Engineer: The target is an SMI1/KNR4 family protein from Pseudomonadota, possibly one domain of it: MARDQTIYLLEKMKNRNSRDPNHGTQILGASEPLLEISTFADSFVRPLSPMLRSRFQFCGSWKNARLSQNWLSLTEIRDAKNNETLSKWVALRTENSYDNDPPGCVAAENCAVFSYNPYEPEETYLVWEDGKEEPLVWEYFGWDYLRFENLNHYLEYIVGDRTVDDSGRIQAEP

The starting nanobody, numbered sequentially rather than by an antibody scheme, is: QVQLQESGGGLVQPGGSLRLSCAASGTYKFRLSVGWYRQAPGKERELVASIGRKGKTFYAESVEGRFTISRDNVKNTLYLQMNSLKPEDTAMYYCRDYLDDSWGQGTQVTVSS

A model of the two together, with the target as the first chain:
Amino acid sequence: MARDQTIYLLEKMKNRNSRDPNHGTQILGASEPLLEISTFADSFVRPLSPMLRSRFQFCGSWKNARLSQNWLSLTEIRDAKNNETLSKWVALRTENSYDNDPPGCVAAENCAVFSYNPYEPEETYLVWEDGKEEPLVWEYFGWDYLRFENLNHYLEYIVGDRTVDDSGRIQAEP
Amino acid sequence: QVQLQESGGGLVQPGGSLRLSCAASGTYKFRLSVGWYRQAPGKERELVASIGRKGKTFYAESVEGRFTISRDNVKNTLYLQMNSLKPEDTAMYYCRDYLDDSWGQGTQVTVSS
């Protein structure tokens, strides 16, 4: 049977987290029968891309998935404005966005929140670009970020199969 | 993983000051955000302060105005200046490099009369 690469990477990530005695306790919620993801634009949703479909089939919410970030279910993403801490981080990030940085410098219909840390400004955003089915992944931690071409590239980085350069960007191909 | 080593902890009276330092092993350079965390007995580890590569800072509300995080990119060292220490600041203090997802072994700070 052919294996879904996104599911394979998510399983690898979960297992790697479980083996790390210093990793917070993971809690995975059930997947939801939803096929759309809410953006920052009111009443604007996007269909799940193939990689996002696999991510949200694997589980809904995922507490302590990455760097003490909680990965949000589709319902939690839809209701993000009602999450006080997440709204605080989004506002802080928006105030400090420049150039093409999400969320403040990207059109609201092209941006969604993916995850956040409930204790400090760490969040991850999805950013859609014209002509691309898979969104970019922007992981913020403190005042810095890493940017990934798609979810699989981000997952590869998380599990140690991909590296980044000294500037915090994806390493150029050899 | 890079090895991080904290130093500068100790026993101090309330109102006193300490300066913590964190260094990385070998030739590893702190390139992106770094931070200080603390853990008191029976409590979860919490963020104290963080600093980005361009010097922008974040402080927990409980320490703002009393603690100052800084970094020296030439010496490749992270600092936490702790002033006006209170008994509630008693904890094991850890440094963290966000890019490598690595933590130090900790340095104890004890504030008591």

Analyst: All the structures and binding outcomes here are computed predictions, not measurements.

Engineer: Does changing the binder's R to K at position 31 and R to D at position 53 leave binding intact?

Analyst: No, it is predicted to impair binding, so the starting design remains the running best. R31, in CDR1, packs against the target's D166 and forms a salt bridge with it, whereas lysine finds no lasting partner. R53, in CDR2, has a salt bridge to the target's D144. Aspartate puts a negative charge beside that acid, and the pose shifts. Both lost charge pairs could contribute.

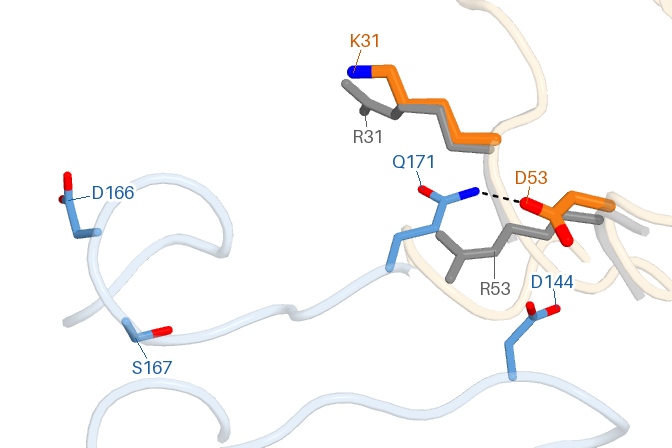
R to K at position 31 and R to D at position 53 near the target's D144 and D166, with old side chains gray, new ones orange and target residues blue. In every panel, a dashed line is a polar contact in that particular model; the text counts only contacts that most of the models share.

Engineer: Should I prioritize L to M at position 32 with Y to R at position 98 when choosing which binders to make?

Analyst: Yes, predicted binding rises, and this becomes the running best. In CDR1, methionine keeps leucine's packing against the target's F141 and D144 and also reaches L146. In CDR3, tyrosine hydrogen-bonds to the target's E120 and rests against E122 and F141. Arginine keeps the F141 contact and forms salt bridges with E122 and E139. It also sits near the target's positive R66, and the binder's S33 loses a hydrogen bond to the target's W143 backbone. The added reach and charge pairing plausibly outweigh those costs, though this step cannot divide the credit.

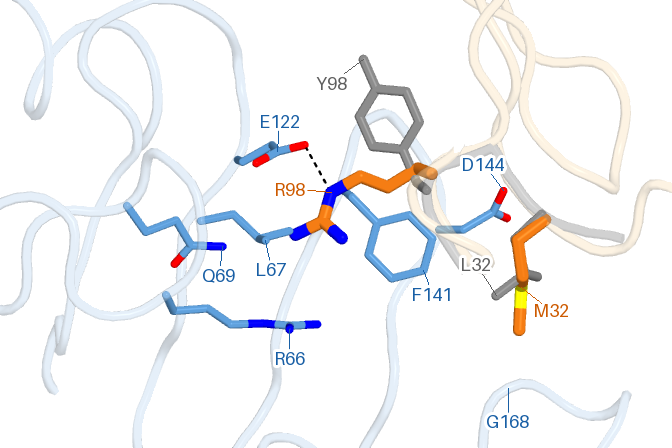
L to M at position 32 and Y to R at position 98, with the target's R66, E122, F141 and D144.

Engineer: Does binding survive R to K at position 31 with F to W at position 58?

Analyst: No, it weakens greatly in the prediction, and neither is kept. Lysine again loses the salt bridge to the target's D166. At 58, in CDR2, tryptophan lies against the target's P121 just as phenylalanine does. Elsewhere, hydrogen bonds to the target's W143 appear, while the binder's S33 and D101 stop packing against the target's F141 and L67. The lost salt bridge and the bulkier ring are both possible causes.

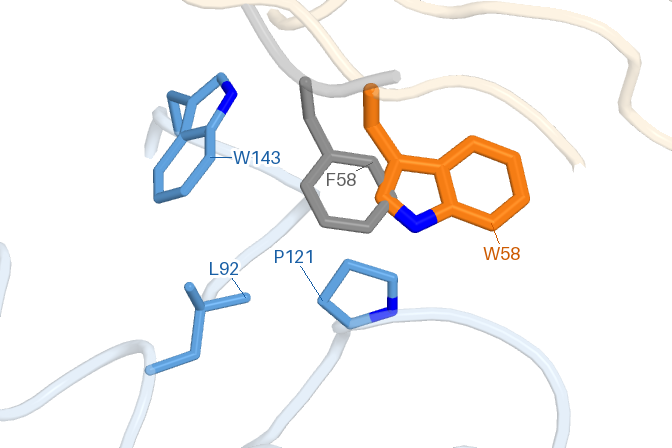
F to W at position 58, with the target's L92, P121 and W143.

Engineer: Does R to N at position 98, on its own, leave binding intact?

Analyst: No, modelled binding is impaired, so arginine stays. Asparagine still touches the target's F141 and avoids the like charge of R66, but the salt bridges to E122 and E139 disappear. New contacts from the binder's R31 and S33 do not make up for that. I infer that this acidic patch suits a long, positive side chain.

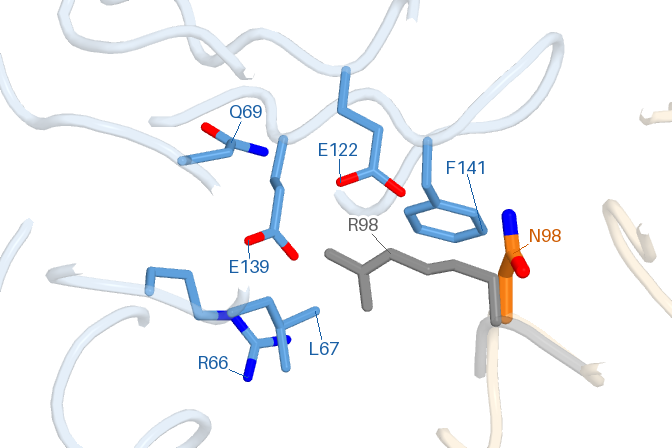
R to N at position 98, with the target's R66, E122, E139 and F141.

Engineer: Should I prioritize S to T at position 33 with L to M at position 99?

Analyst: There is no particular reason to. Predicted binding is about the same, and the running best stands. In CDR1, threonine retains serine's hydroxyl and its hydrogen bonds to the target's D144 and the F141 backbone, while adding packing against G142. In CDR3, L99 only grazes the target's L146, Y157 and V164, and methionine settles against F141. Both substitutions conserve the chemistry, which fits the outcome.

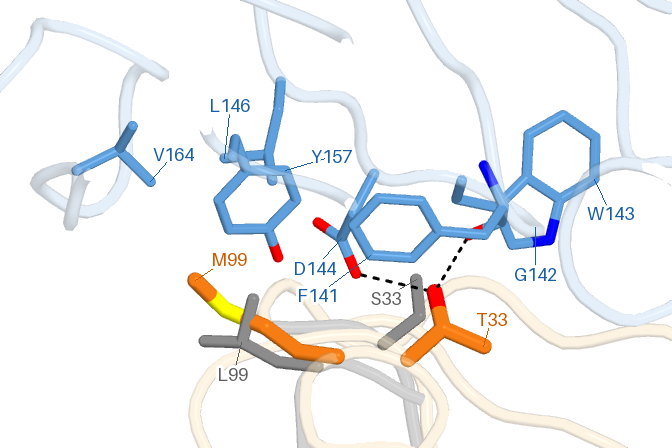
S to T at position 33 and L to M at position 99, with the target's F141, G142, D144 and L146.

Engineer: Does binding survive G to R at position 52?

Analyst: No, it is predicted to weaken sharply, and glycine stays. This CDR2 residue just brushes the target's W143 and D144. With arginine there is no reliable pose, so I cannot describe new contacts. There may be no room for a large side chain, or the loop may need glycine's backbone flexibility.

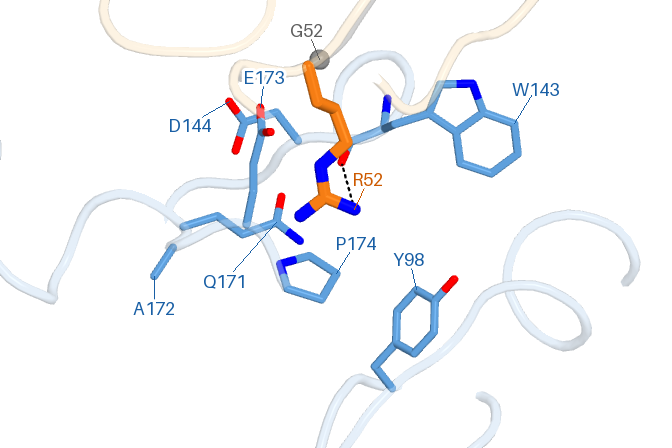
G to R at position 52, with the target's W143 and D144.

Engineer: Does Y to K at position 28 with S to T at position 33 leave binding intact?

Analyst: Yes, and it improves predicted binding, so both enter the running best. Threonine keeps serine's contacts and adds a hydrogen bond to the backbone of the target's W143. Position 28, in CDR1, has no persistent target contact with either residue. Lysine might complement the target's acidity from a distance, but that is conjecture. Threonine brought no gain alongside methionine at 99, and neither substitution here is tested alone, so the credit stays with the pair.

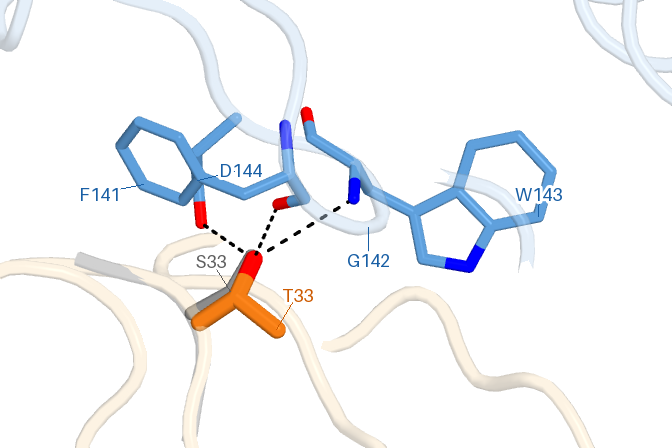
S to T at position 33, with the target's F141, G142, W143 and D144.

Engineer: Should I prioritize D to S at position 101?

Analyst: No, deprioritize it. Computed binding falls steeply, and the running best is unchanged. In CDR3, aspartate packs against the target's L67, while serine hydrogen-bonds to the target's D20 instead. The binder's R96 loses a salt bridge to the target's E120, although its M32 and K54 pick up contacts with the target's Y145 and E173. Serine may be too short to hold this part of the loop against L67.

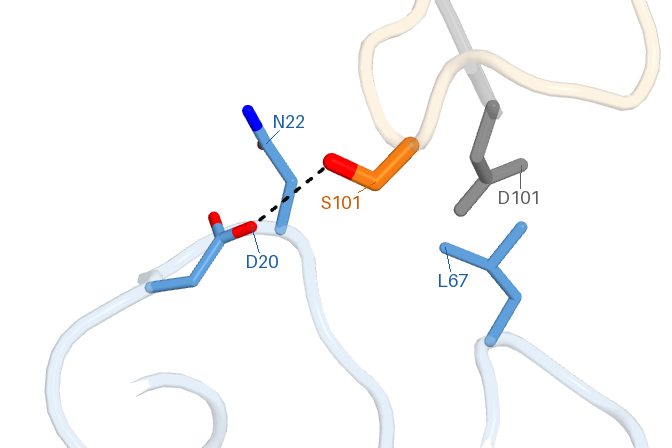
D to S at position 101, with the old binder laid onto the new pose and the target's D20, N22 and L67.

Engineer: Does binding survive R to K at position 96 with D to T at position 101?

Analyst: No, the prediction is much weaker, and both are dropped. R96, in CDR3, has a salt bridge to the target's E120, while lysine holds no stable contact. Threonine preserves the packing against the target's L67. Elsewhere, the binder's M32 gains the target's Y145, and its T33 stops packing against F141. Lysine's shorter reach or threonine's branched shape could be responsible, and this step cannot separate them.

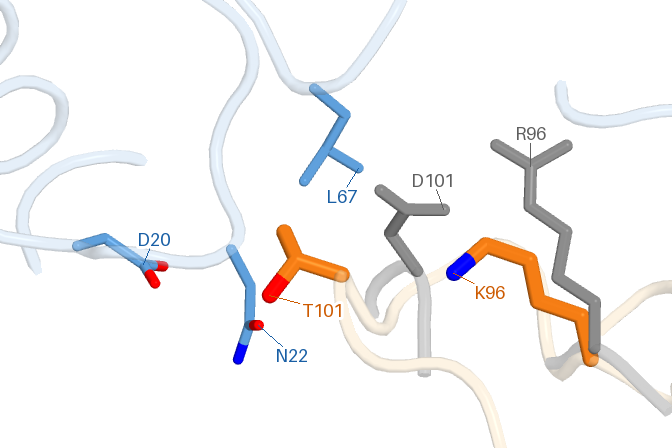
R to K at position 96 and D to T at position 101, with the old binder laid onto the new pose and the target's D20, N22 and L67.

Engineer: Does R to F at position 98 leave binding intact?

Analyst: No, it severely impairs predicted binding, so arginine is retained. In the running best, R98 forms salt bridges with the target's E120 and E122. Phenylalanine packs against F141 and G142 but cannot pair with acids. The binder's R96 picks up E122, yet its T57 loses a hydrogen bond to the target's W143, and its F58 leaves W89 and L92. Together with asparagine, this suggests that touching F141 is not enough without the charge.

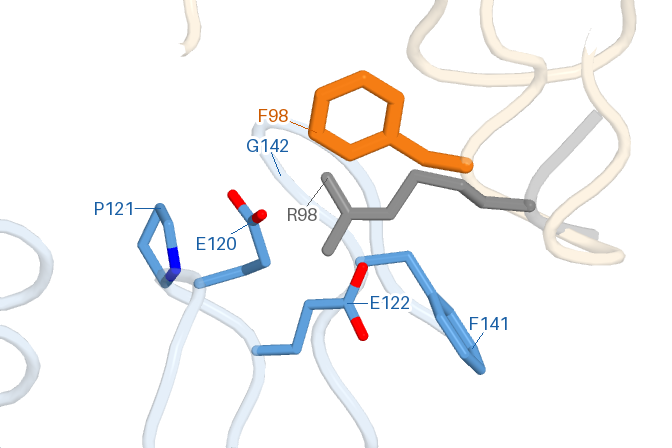
R to F at position 98, with the target's E120, E122, F141 and G142.

Engineer: Should I prioritize R to S at position 53 with L to T at position 99?

Analyst: No, modelled binding falls a long way, and neither is carried forward. Serine still hydrogen-bonds to the target's D144 but gives up arginine's salt bridge and packing. The smaller, more polar threonine loses leucine's contact with the target's L146, and the pose moves. Both designs that replace R53 shift and fare worse, which points to a role for it, although each carries a second substitution.

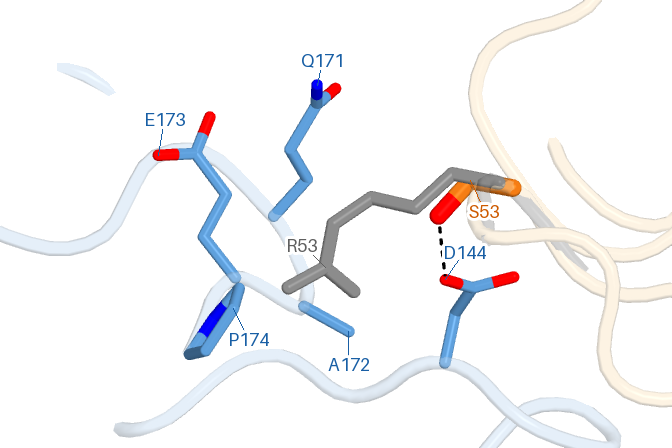
R to S at position 53, with the target's D144, Q171 and E173.

Engineer: Does binding survive D to N at position 101?

Analyst: Yes, and it is predicted to improve, giving a new running best. Asparagine has nearly aspartate's shape and keeps the packing against the target's L67. The binder's R98 now also reaches L67 and forms a salt bridge with E139, despite approaching R66. Removing a negative charge near an acidic surface may help, provided the shape is kept, since serine is neutral too and fares poorly. The salt bridge from the binder's R96 to the target's E120 vanishes here as well, so its loss alone is unlikely to explain the serine and threonine designs.

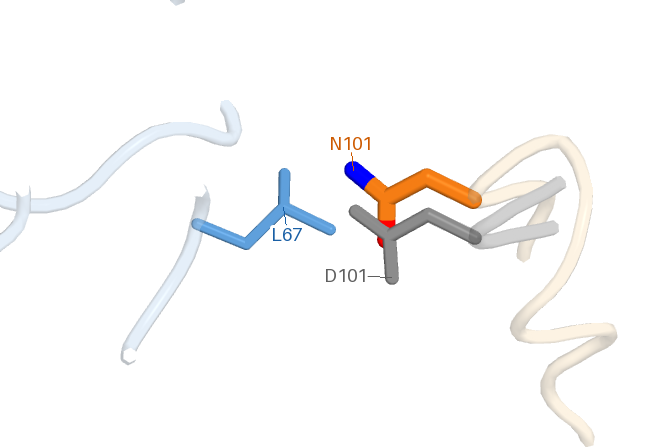
D to N at position 101, with the target's L67.

Engineer: Does K to Y at position 56 with F to G at position 58 leave binding intact?

Analyst: No, computed binding is heavily impaired, and the running best holds. Tyrosine keeps lysine's packing against the target's W143 but loses the hydrogen bond to N96, on a helix. Glycine removes the ring that rests against the target's W89 and P121, leaving only a faint contact with W143. The binder's T57 also loses its hydrogen bond to W143, although T33 gains backbone partners. Together, the substitutions appear to loosen CDR2's hold.

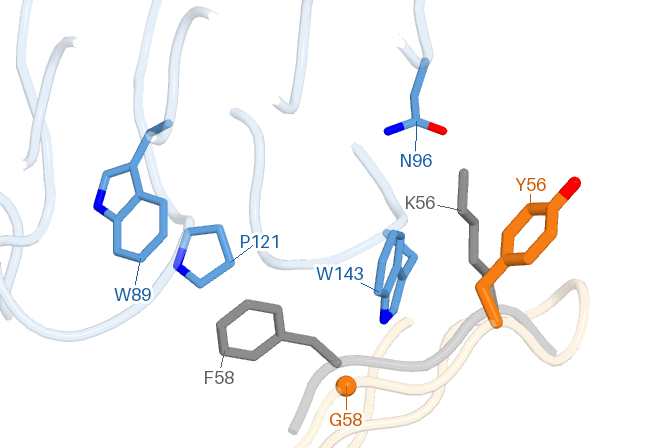
K to Y at position 56 and F to G at position 58, with the target's W89, N96, P121 and W143.

Engineer: Should I prioritize L to I at position 99?

Analyst: Not particularly, as predicted binding is essentially unchanged, and leucine stays. Its backbone hydrogen-bonds to the target's Y157 in the running best, whereas isoleucine packs against F141 and L146. With the earlier methionine result, this suggests that the position accepts various hydrophobic side chains of similar size.

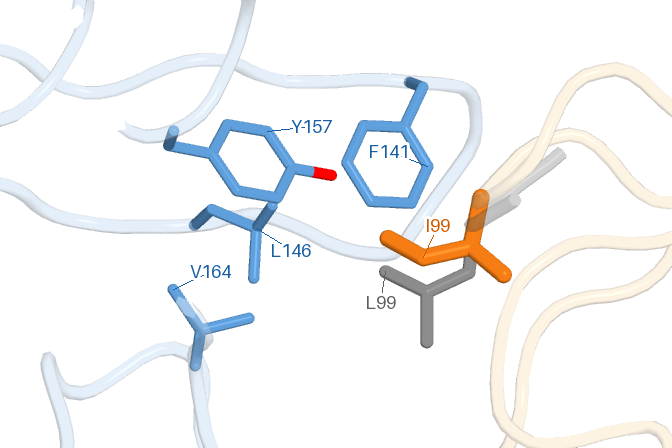
L to I at position 99, with the target's F141, L146, Y157 and V164.

Engineer: Does binding survive M to L at position 32 with K to S at position 56?

Analyst: No, it is expected to weaken greatly, so both are set aside. Going back to leucine keeps the contacts with the target's F141 and D144 but loses L146 and G168. Serine still touches the target's W143 but no longer hydrogen-bonds to N96. Both replacements have less reach, and either could account for the drop.

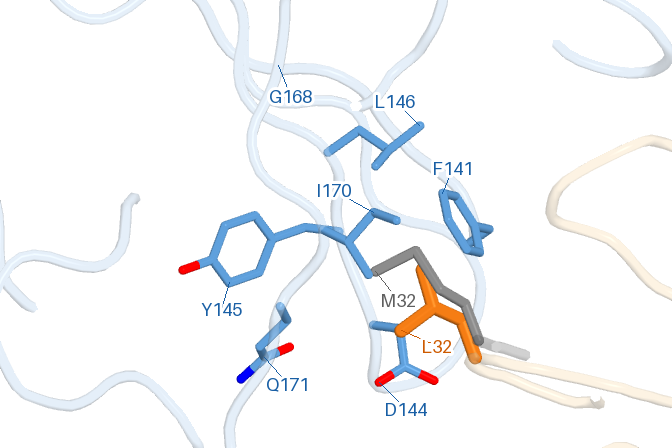
M to L at position 32, with the target's F141, D144, L146 and G168.

Engineer: Which design is best overall?

Analyst: The one carrying Y to K at position 28, L to M at position 32, S to T at position 33, Y to R at position 98 and D to N at position 101. It is predicted to bind far better than the start, with a confidently modelled interface.

Its sequence is: QVQLQESGGGLVQPGGSLRLSCAASGTKKFRMTVGWYRQAPGKERELVASIGRKGKTFYAESVEGRFTISRDNVKNTLYLQMNSLKPEDTAMYYCRDRLDNSWGQGTQVTVSS

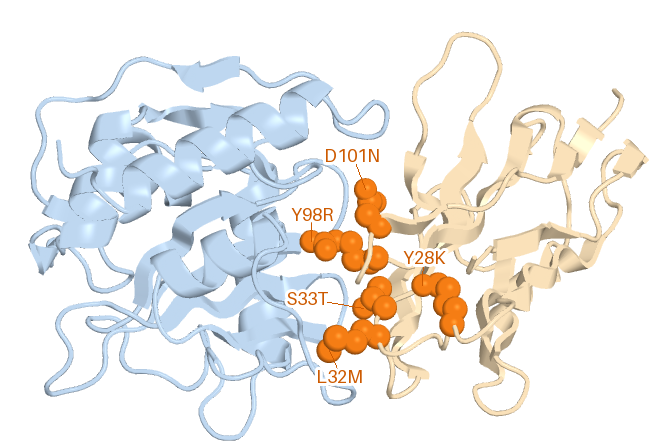
The whole final complex, with the target pale blue, the binder pale orange and the side chains that differ from the start as orange spheres.

Engineer: What does this target want from a binder?

Analyst: The predictions favor close packing and hydrogen bonding along the target's stretch from F141 to L146, with positive charges meeting the surrounding acids. On the binder, that means a long, flexible methionine at 32 and a small hydroxyl side chain at 33. Arginine at 98, facing the target's E122 and E139, has the clearest support. Arginines at 31 and 53, by the target's D166 and D144, also look worth keeping, as do lysine at 56 for N96 and phenylalanine at 58 for W89 and P121, though that evidence comes from paired substitutions.

The predictions also favor asparagine at 101 against the target's L67, and they tolerate leucine, isoleucine or methionine at 99. The binder's framework residues Y37 and L47 contact the target's E120 but are untested. Avoid a bulky residue at 52, a neutral one at 98, serine at 101 and an acid facing the target's D144, and do not assume lysine can stand in for arginine at 31 or 96.